User: The target is Bacteriophage lambda Replication protein O N-terminal domain-containing protein, from Methylobacter.

Target sequence: MAKLKFKVSGGVIVQPLSMIDSLAYKHLSAKSVKLMSLMQRHWREDKAIDYGITQTTRSMKCSRSTASALFTELMELGFIALVDEADFYANKARSWRLTFRPFLNQEPTHEWKSWAPKN

Starting nanobody, numbered sequentially along the chain: QVQLQESGGGLVQAGGSLRLSCAASGRTSILTAMGWFRQAPGTEREFVAAINTYTLKTYYADSVKGRFTISIDKAKNTVYLQMNSLKPEDTAVYYCAANRHFSLGDDYDYWGQGTQVTVSS

Predicted complex (target, then binder):
């Protein structure tokens, strides 16, 4: 994490400027950008992010179908990858990696770099 | 941007064993799932086994549990299928497949060309 020139409490989320400037990021809907930010606060290098549809409907104040579409948009544009399905027996939501952050001692994949709109 | 190459297929007598290999090349860092599917003539392609490349959990079709073992060498980006106690019903073309997202369905992004396994009685 880059050194901050002013005090913050509660931590920060880090986004590469090259990602912000990318075609993929500019194509994201505003709601998808917000969902991605809410997911980023849970980032850990050693663990996938557990974030499901029900949690999204509450945090985004949206329908389940809208929440599902936002995850799909983030997957298609290359910002998140599905690491594991929900686990009914463990009452566990789907888990995700952020493609622009490290995960399990692996460098970011930056899949958003290769995204292009379809005709 | 990922290529998959299967090897290790062939002819074997019932009760015998074979080990299939699938080498992945290209942008392999994006892969979360790797696995094997098979298709016999006149049938639909069916799931055989998969491994999650992050958690290393393994998954098997009921028809192969206890006989087949999937494993991965992440340093070589190679997945193996050890097939023991082979039956004539296991005769099929075996396909390696890989996906950017975890899945046990047949919606994988990348597929190999297949390798023939024939089990004679």

Model: All structures and outcomes here come from computational prediction, so real binding may differ.

User: The first candidate is F102D, in the binder's CDR3. F102 lies against the target's E85 and makes a backbone-to-backbone hydrogen bond with its L82. What happens?

Model: It is predicted to bind far worse than the starting design, which remains the running best. No reliable complex emerges. Aspartate keeps the backbone atoms needed for the bond, so the likelier problem is losing the ring and bringing a negative charge near the target's E85.

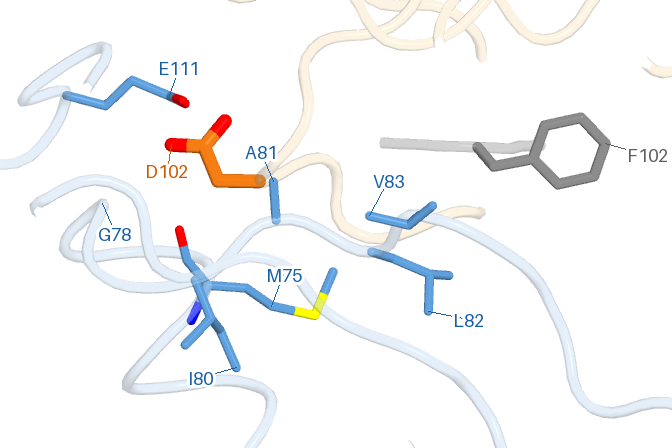
F102D is overlaid on the earlier pose near target L82 and V83, with the old side chain gray, the new one orange and target residues blue. Here and below, any dashes link polar atoms that lie close in one sampled model; only those that persist from model to model count as bonds in the text.

User: What about Y54I/F102M? Besides F102, this changes Y54 in CDR2, which rests against target V83, R97, F103 and L104 and hydrogen bonds to R97.

Model: The pair is predicted to bind much worse, and its placement is uncertain. Both new side chains are hydrophobic, but neither offers a flat aromatic face, and isoleucine has no hydroxyl. Either swap could be responsible.

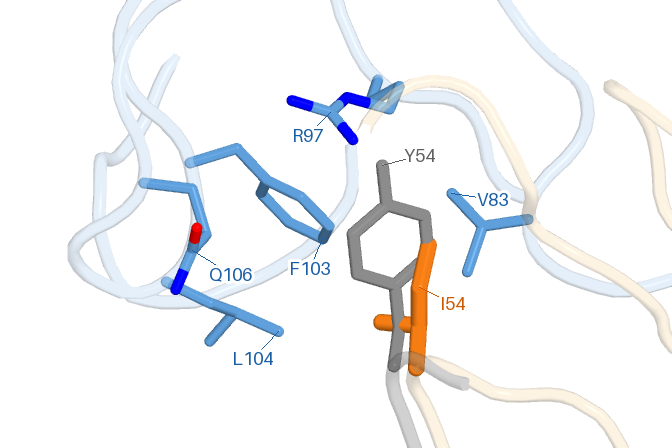
Y54I is shown with target V83, R97, F103 and L104.

User: H101 in CDR3 contacts target M75, A81 and L82, and hydrogen bonds to the L82 backbone. How does H101F fare?

Model: Far worse binding is predicted, with no dependable docking position. Phenylalanine is larger than histidine and lacks its ring nitrogens, which suggests that this spot needs a compact side chain able to hydrogen bond.

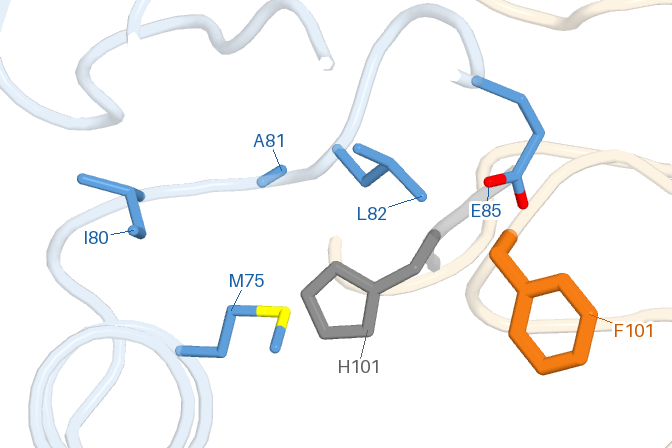
H101F appears beside target M75, A81 and L82.

User: R27 in CDR1 hydrogen bonds to target S114 and the backbone of T109. What if it changes along with F102, the neighbor of target E85, in R27H/F102Y?

Model: This candidate is predicted to bind much worse than the running best, and it finds no convincing position on the target. Histidine may lack arginine's reach, or tyrosine's added hydroxyl may fit poorly. The two effects can't be separated.

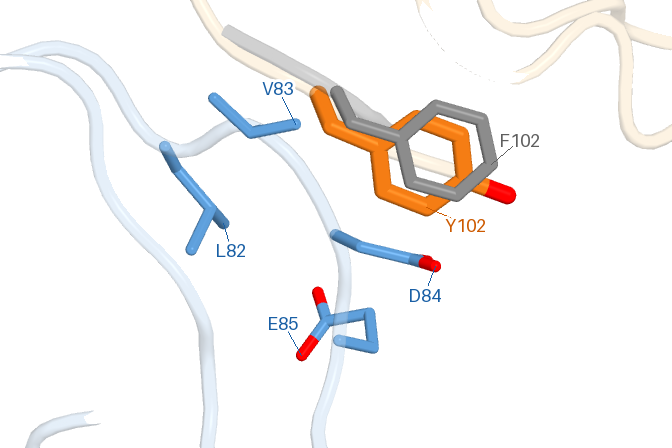
F102Y is drawn with target L82, V83, D84 and E85.

User: And Y54V alone, replacing the ring that spans target V83, R97, F103 and L104?

Model: It is predicted to bind worse, so Y54 stays. Valine still touches the target's V83 and F103, but loses L104 and R97, including the hydrogen bond. The patch seems to need tyrosine's breadth and polar tip as well as its hydrophobicity.

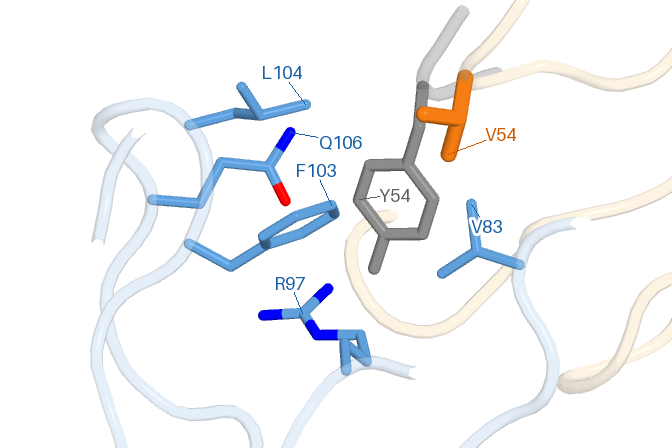
Y54V is shown among target V83, R97, F103 and L104.

User: N52 in CDR2 hydrogen bonds to the backbone of target V83. What does N52L do?

Model: With leucine there, the nanobody is predicted to bind far worse and has no well-defined pose. Leucine is roughly asparagine's shape, but its side chain cannot hydrogen bond, so it probably leaves a polar backbone group on the target without a partner.

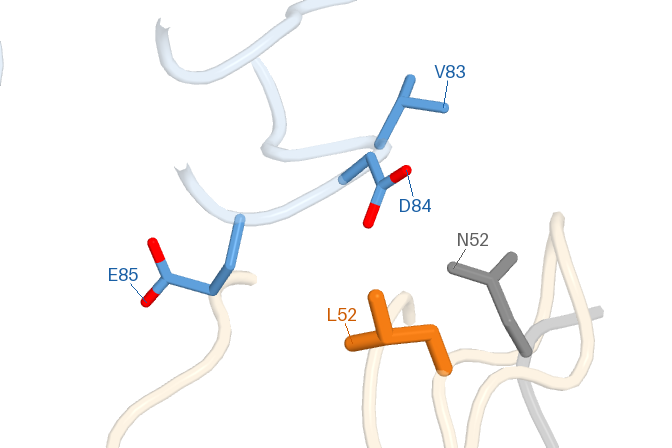
N52L sits near target V83, D84 and E85.

User: How about H101Y, again replacing the histidine that meets target M75, A81 and L82?

Model: It too is predicted to bind much worse, and the complex is too uncertain to read contacts from. Tyrosine can hydrogen bond, but only at the far end of a large ring. Together with H101F, this points to limited room beside the target's L82 backbone.

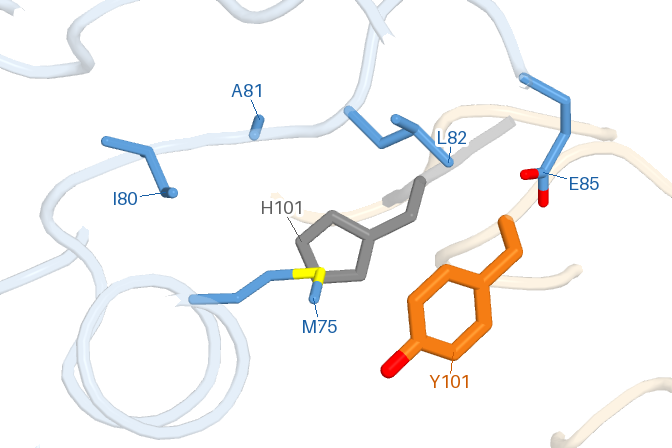
H101Y is pictured with target M75, A81 and L82.

User: S29 in CDR1 only grazes target Q106 and T109. What comes of S29N?

Model: This swap is predicted to bind better, and it becomes the running best. Asparagine just brushes the target's T109 and makes no new hydrogen bond across the interface, so the contacts don't explain the gain.

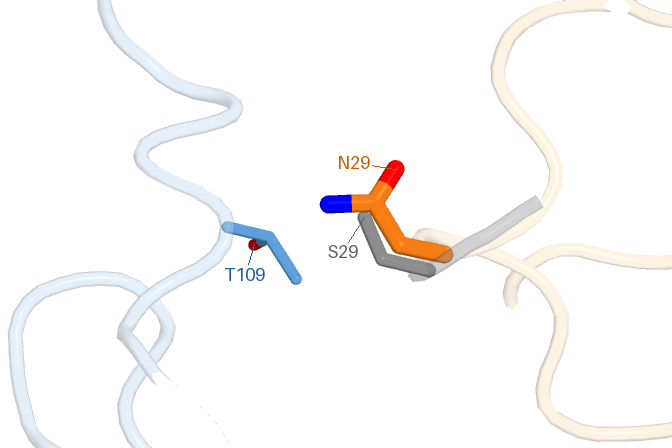
S29N is shown next to target T109.

User: With S29N carried forward, what about N52S, at the asparagine bonded to the target's V83 backbone?

Model: The candidate is predicted to bind worse than the running best, so N52 is kept. Serine hardly reaches target V83, and the hydrogen bond disappears. The binder's T32 also loses V83, while its Y59 gains a hydrogen bond to target D84 and its F102 gains contact with target L82. Serine is polar but apparently too short, just as leucine had the length without the polarity.

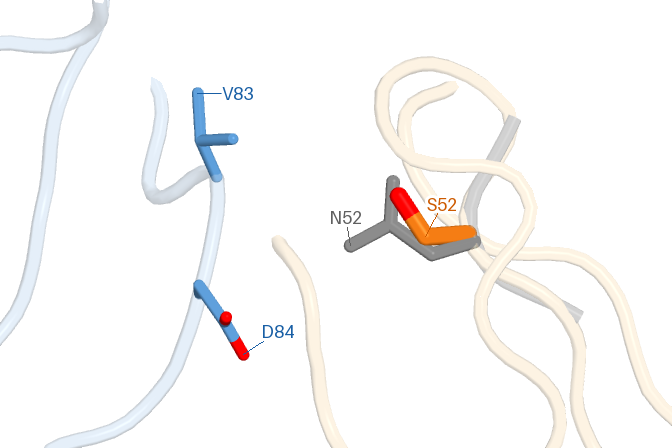
N52S appears with target V83 and D84.

User: In the running best, F102 lies against target D84 and E85 and keeps its backbone bond to L82. What is expected of F102S?

Model: It is predicted to bind far worse, with no trustworthy pose. Serine adds no charge, so repulsion alone is unlikely to account for this position's sensitivity. The ring's broad contact probably matters in itself.

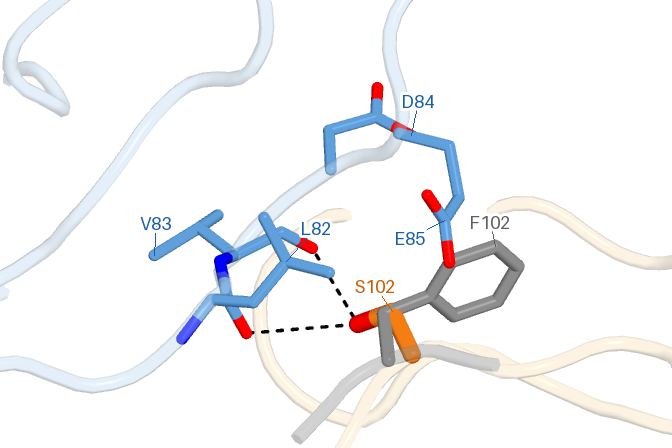
F102S is drawn beside target L82, D84 and E85.

User: Y59 in CDR2 lightly touches target D84, and R100 in CDR3 skims target A81 and E111. How does Y59S/R100I do?

Model: Much worse binding is predicted, and the nanobody's position becomes unclear. Such faint contacts don't explain so large a drop. Arginine's charge may help near the acidic target E111, or either residue may support the binder's own loops.

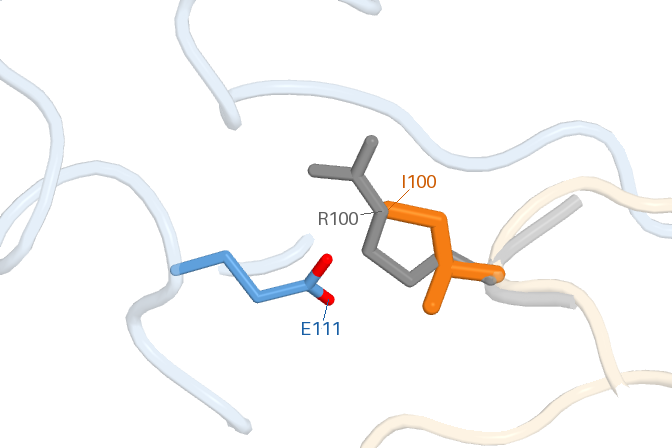
R100I is overlaid on the earlier pose near target E111.

User: R100K/F102L changes that same arginine near target E111, plus the ring against target D84 and E85. What is the result?

Model: The combination is predicted to bind far worse, without a credible docked arrangement. Keeping a positive charge at 100 and a hydrophobic group at 102 is not enough. Losing the ring is a plausible cause, given the single swaps there, but lysine may contribute.

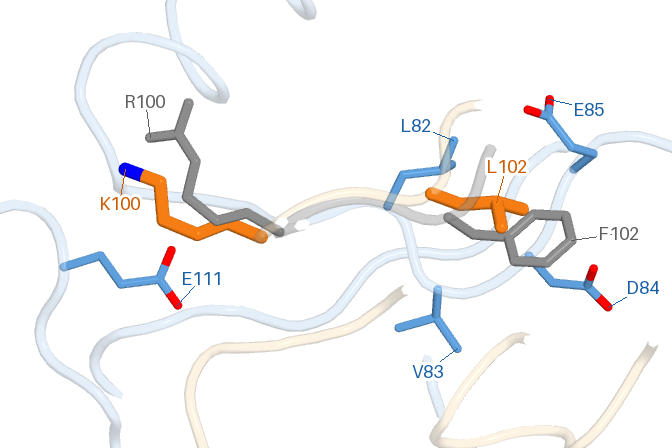
R100K/F102L is shown with target L82, D84, E85 and E111.

User: What about F102E, in place of the ring beside target D84 and E85?

Model: Glutamate is predicted to bind much worse than phenylalanine here, and no pose can be relied on. As with aspartate, the likely cost is lost ring contact, perhaps compounded by a negative charge next to acidic target residues.

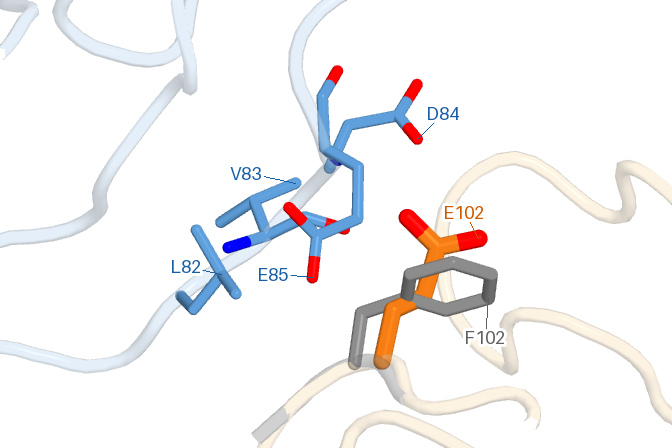
F102E is overlaid on the earlier pose by target L82, D84 and E85.

User: I30 in CDR1 nestles against target T109 and E111. How does I30H compare?

Model: It is predicted to bind far worse than the running best. Histidine touches the same target residues, though the binder's T32 loses contact with target V83. A polar ring replacing a branched hydrophobic group may shift CDR1, but the contacts only partly explain the drop.

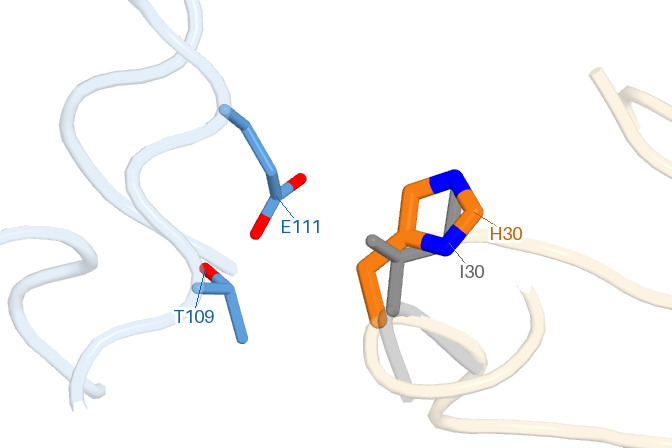
I30H is pictured against target T109 and E111.

User: T32 in CDR1 touches target V83, while H101 meets target M75, A81 and L82 and bonds to the L82 backbone. What does T32V/H101N give?

Model: This pair is predicted to bind better, and it becomes the running best. V32 keeps the contact with target V83. N101 still touches target L82 and bonds to its backbone, though it gives up M75 and A81, and the binder's F102 now also leans on L82.

Valine replaces threonine's hydroxyl with a methyl, which may suit a hydrophobic neighbor. Asparagine preserves the hydrogen bond with less bulk, consistent with the poor showing of larger rings at 101. Neither swap appears alone, so neither can take the credit.

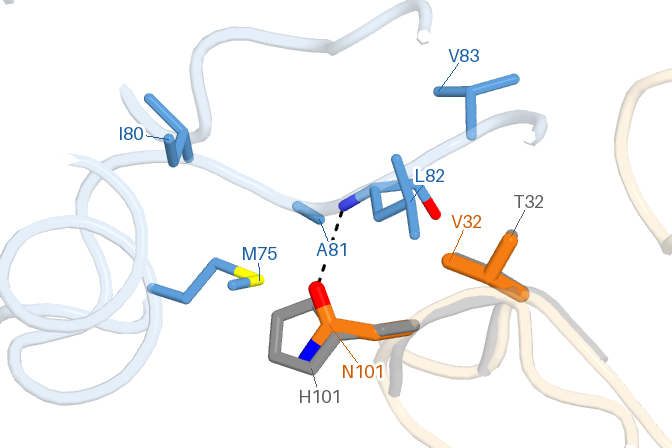
T32V/H101N is shown with target M75, A81, L82 and V83.

User: In this running best, R27 hydrogen bonds to the target's T109 backbone, and K57 in CDR2 forms a salt bridge with target D84. What about R27L/K57Y?

Model: It is predicted to bind much worse, with no settled pose, so neither swap is kept. Leucine's side chain cannot donate a hydrogen bond, and tyrosine has no positive charge for a salt bridge. Either loss, or both, could explain the result.

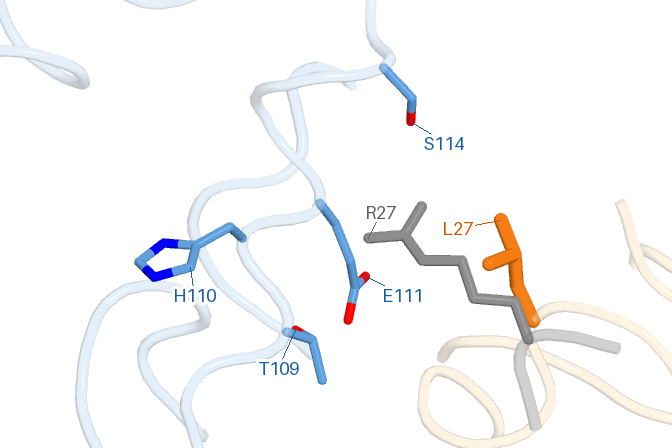
R27L is drawn near target T109, H110, E111 and S114.

User: Which design is best overall?

Model: The one carrying S29N/T32V/H101N. It is predicted to bind far better than the starting design, with moderate confidence in the modelled interface.

Its sequence is: QVQLQESGGGLVQAGGSLRLSCAASGRTNILVAMGWFRQAPGTEREFVAAINTYTLKTYYADSVKGRFTISIDKAKNTVYLQMNSLKPEDTAVYYCAANRNFSLGDDYDYWGQGTQVTVSS

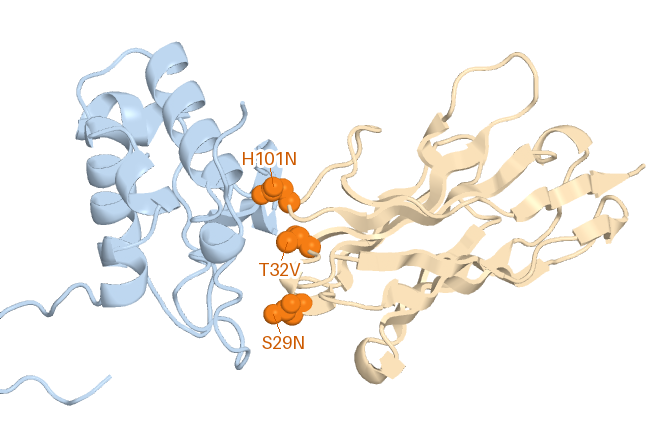
The whole final complex shows the target in pale blue and the binder in pale orange, with the side chains changed from the start as orange spheres.

User: What does this target want from a binder?

Model: The predictions favor a binder that hydrogen bonds to the backbone of the target's strand at L82 and V83. Binder N52 and N101 do this with compact polar side chains, and F102 does it through its own backbone. Around those bonds, they favor phenylalanine at binder 102 against target L82, D84 and E85, and tyrosine at binder 54 across target V83, R97, F103 and L104.

The best design also sets V32 against target V83 and I30 against target T109 and E111, and has asparagine at 29 for reasons that remain unclear. Its R27 reaches the target's T109 backbone and its K57 pairs with target D84. Both seem worth keeping, as do Y59 and R100, although these four are only changed in pairs.

On the binder, the predictions argue against acidic or small residues at 102, large aromatic rings at 101, a shorter or nonpolar side chain at 52, a small aliphatic one at 54, and histidine at 30.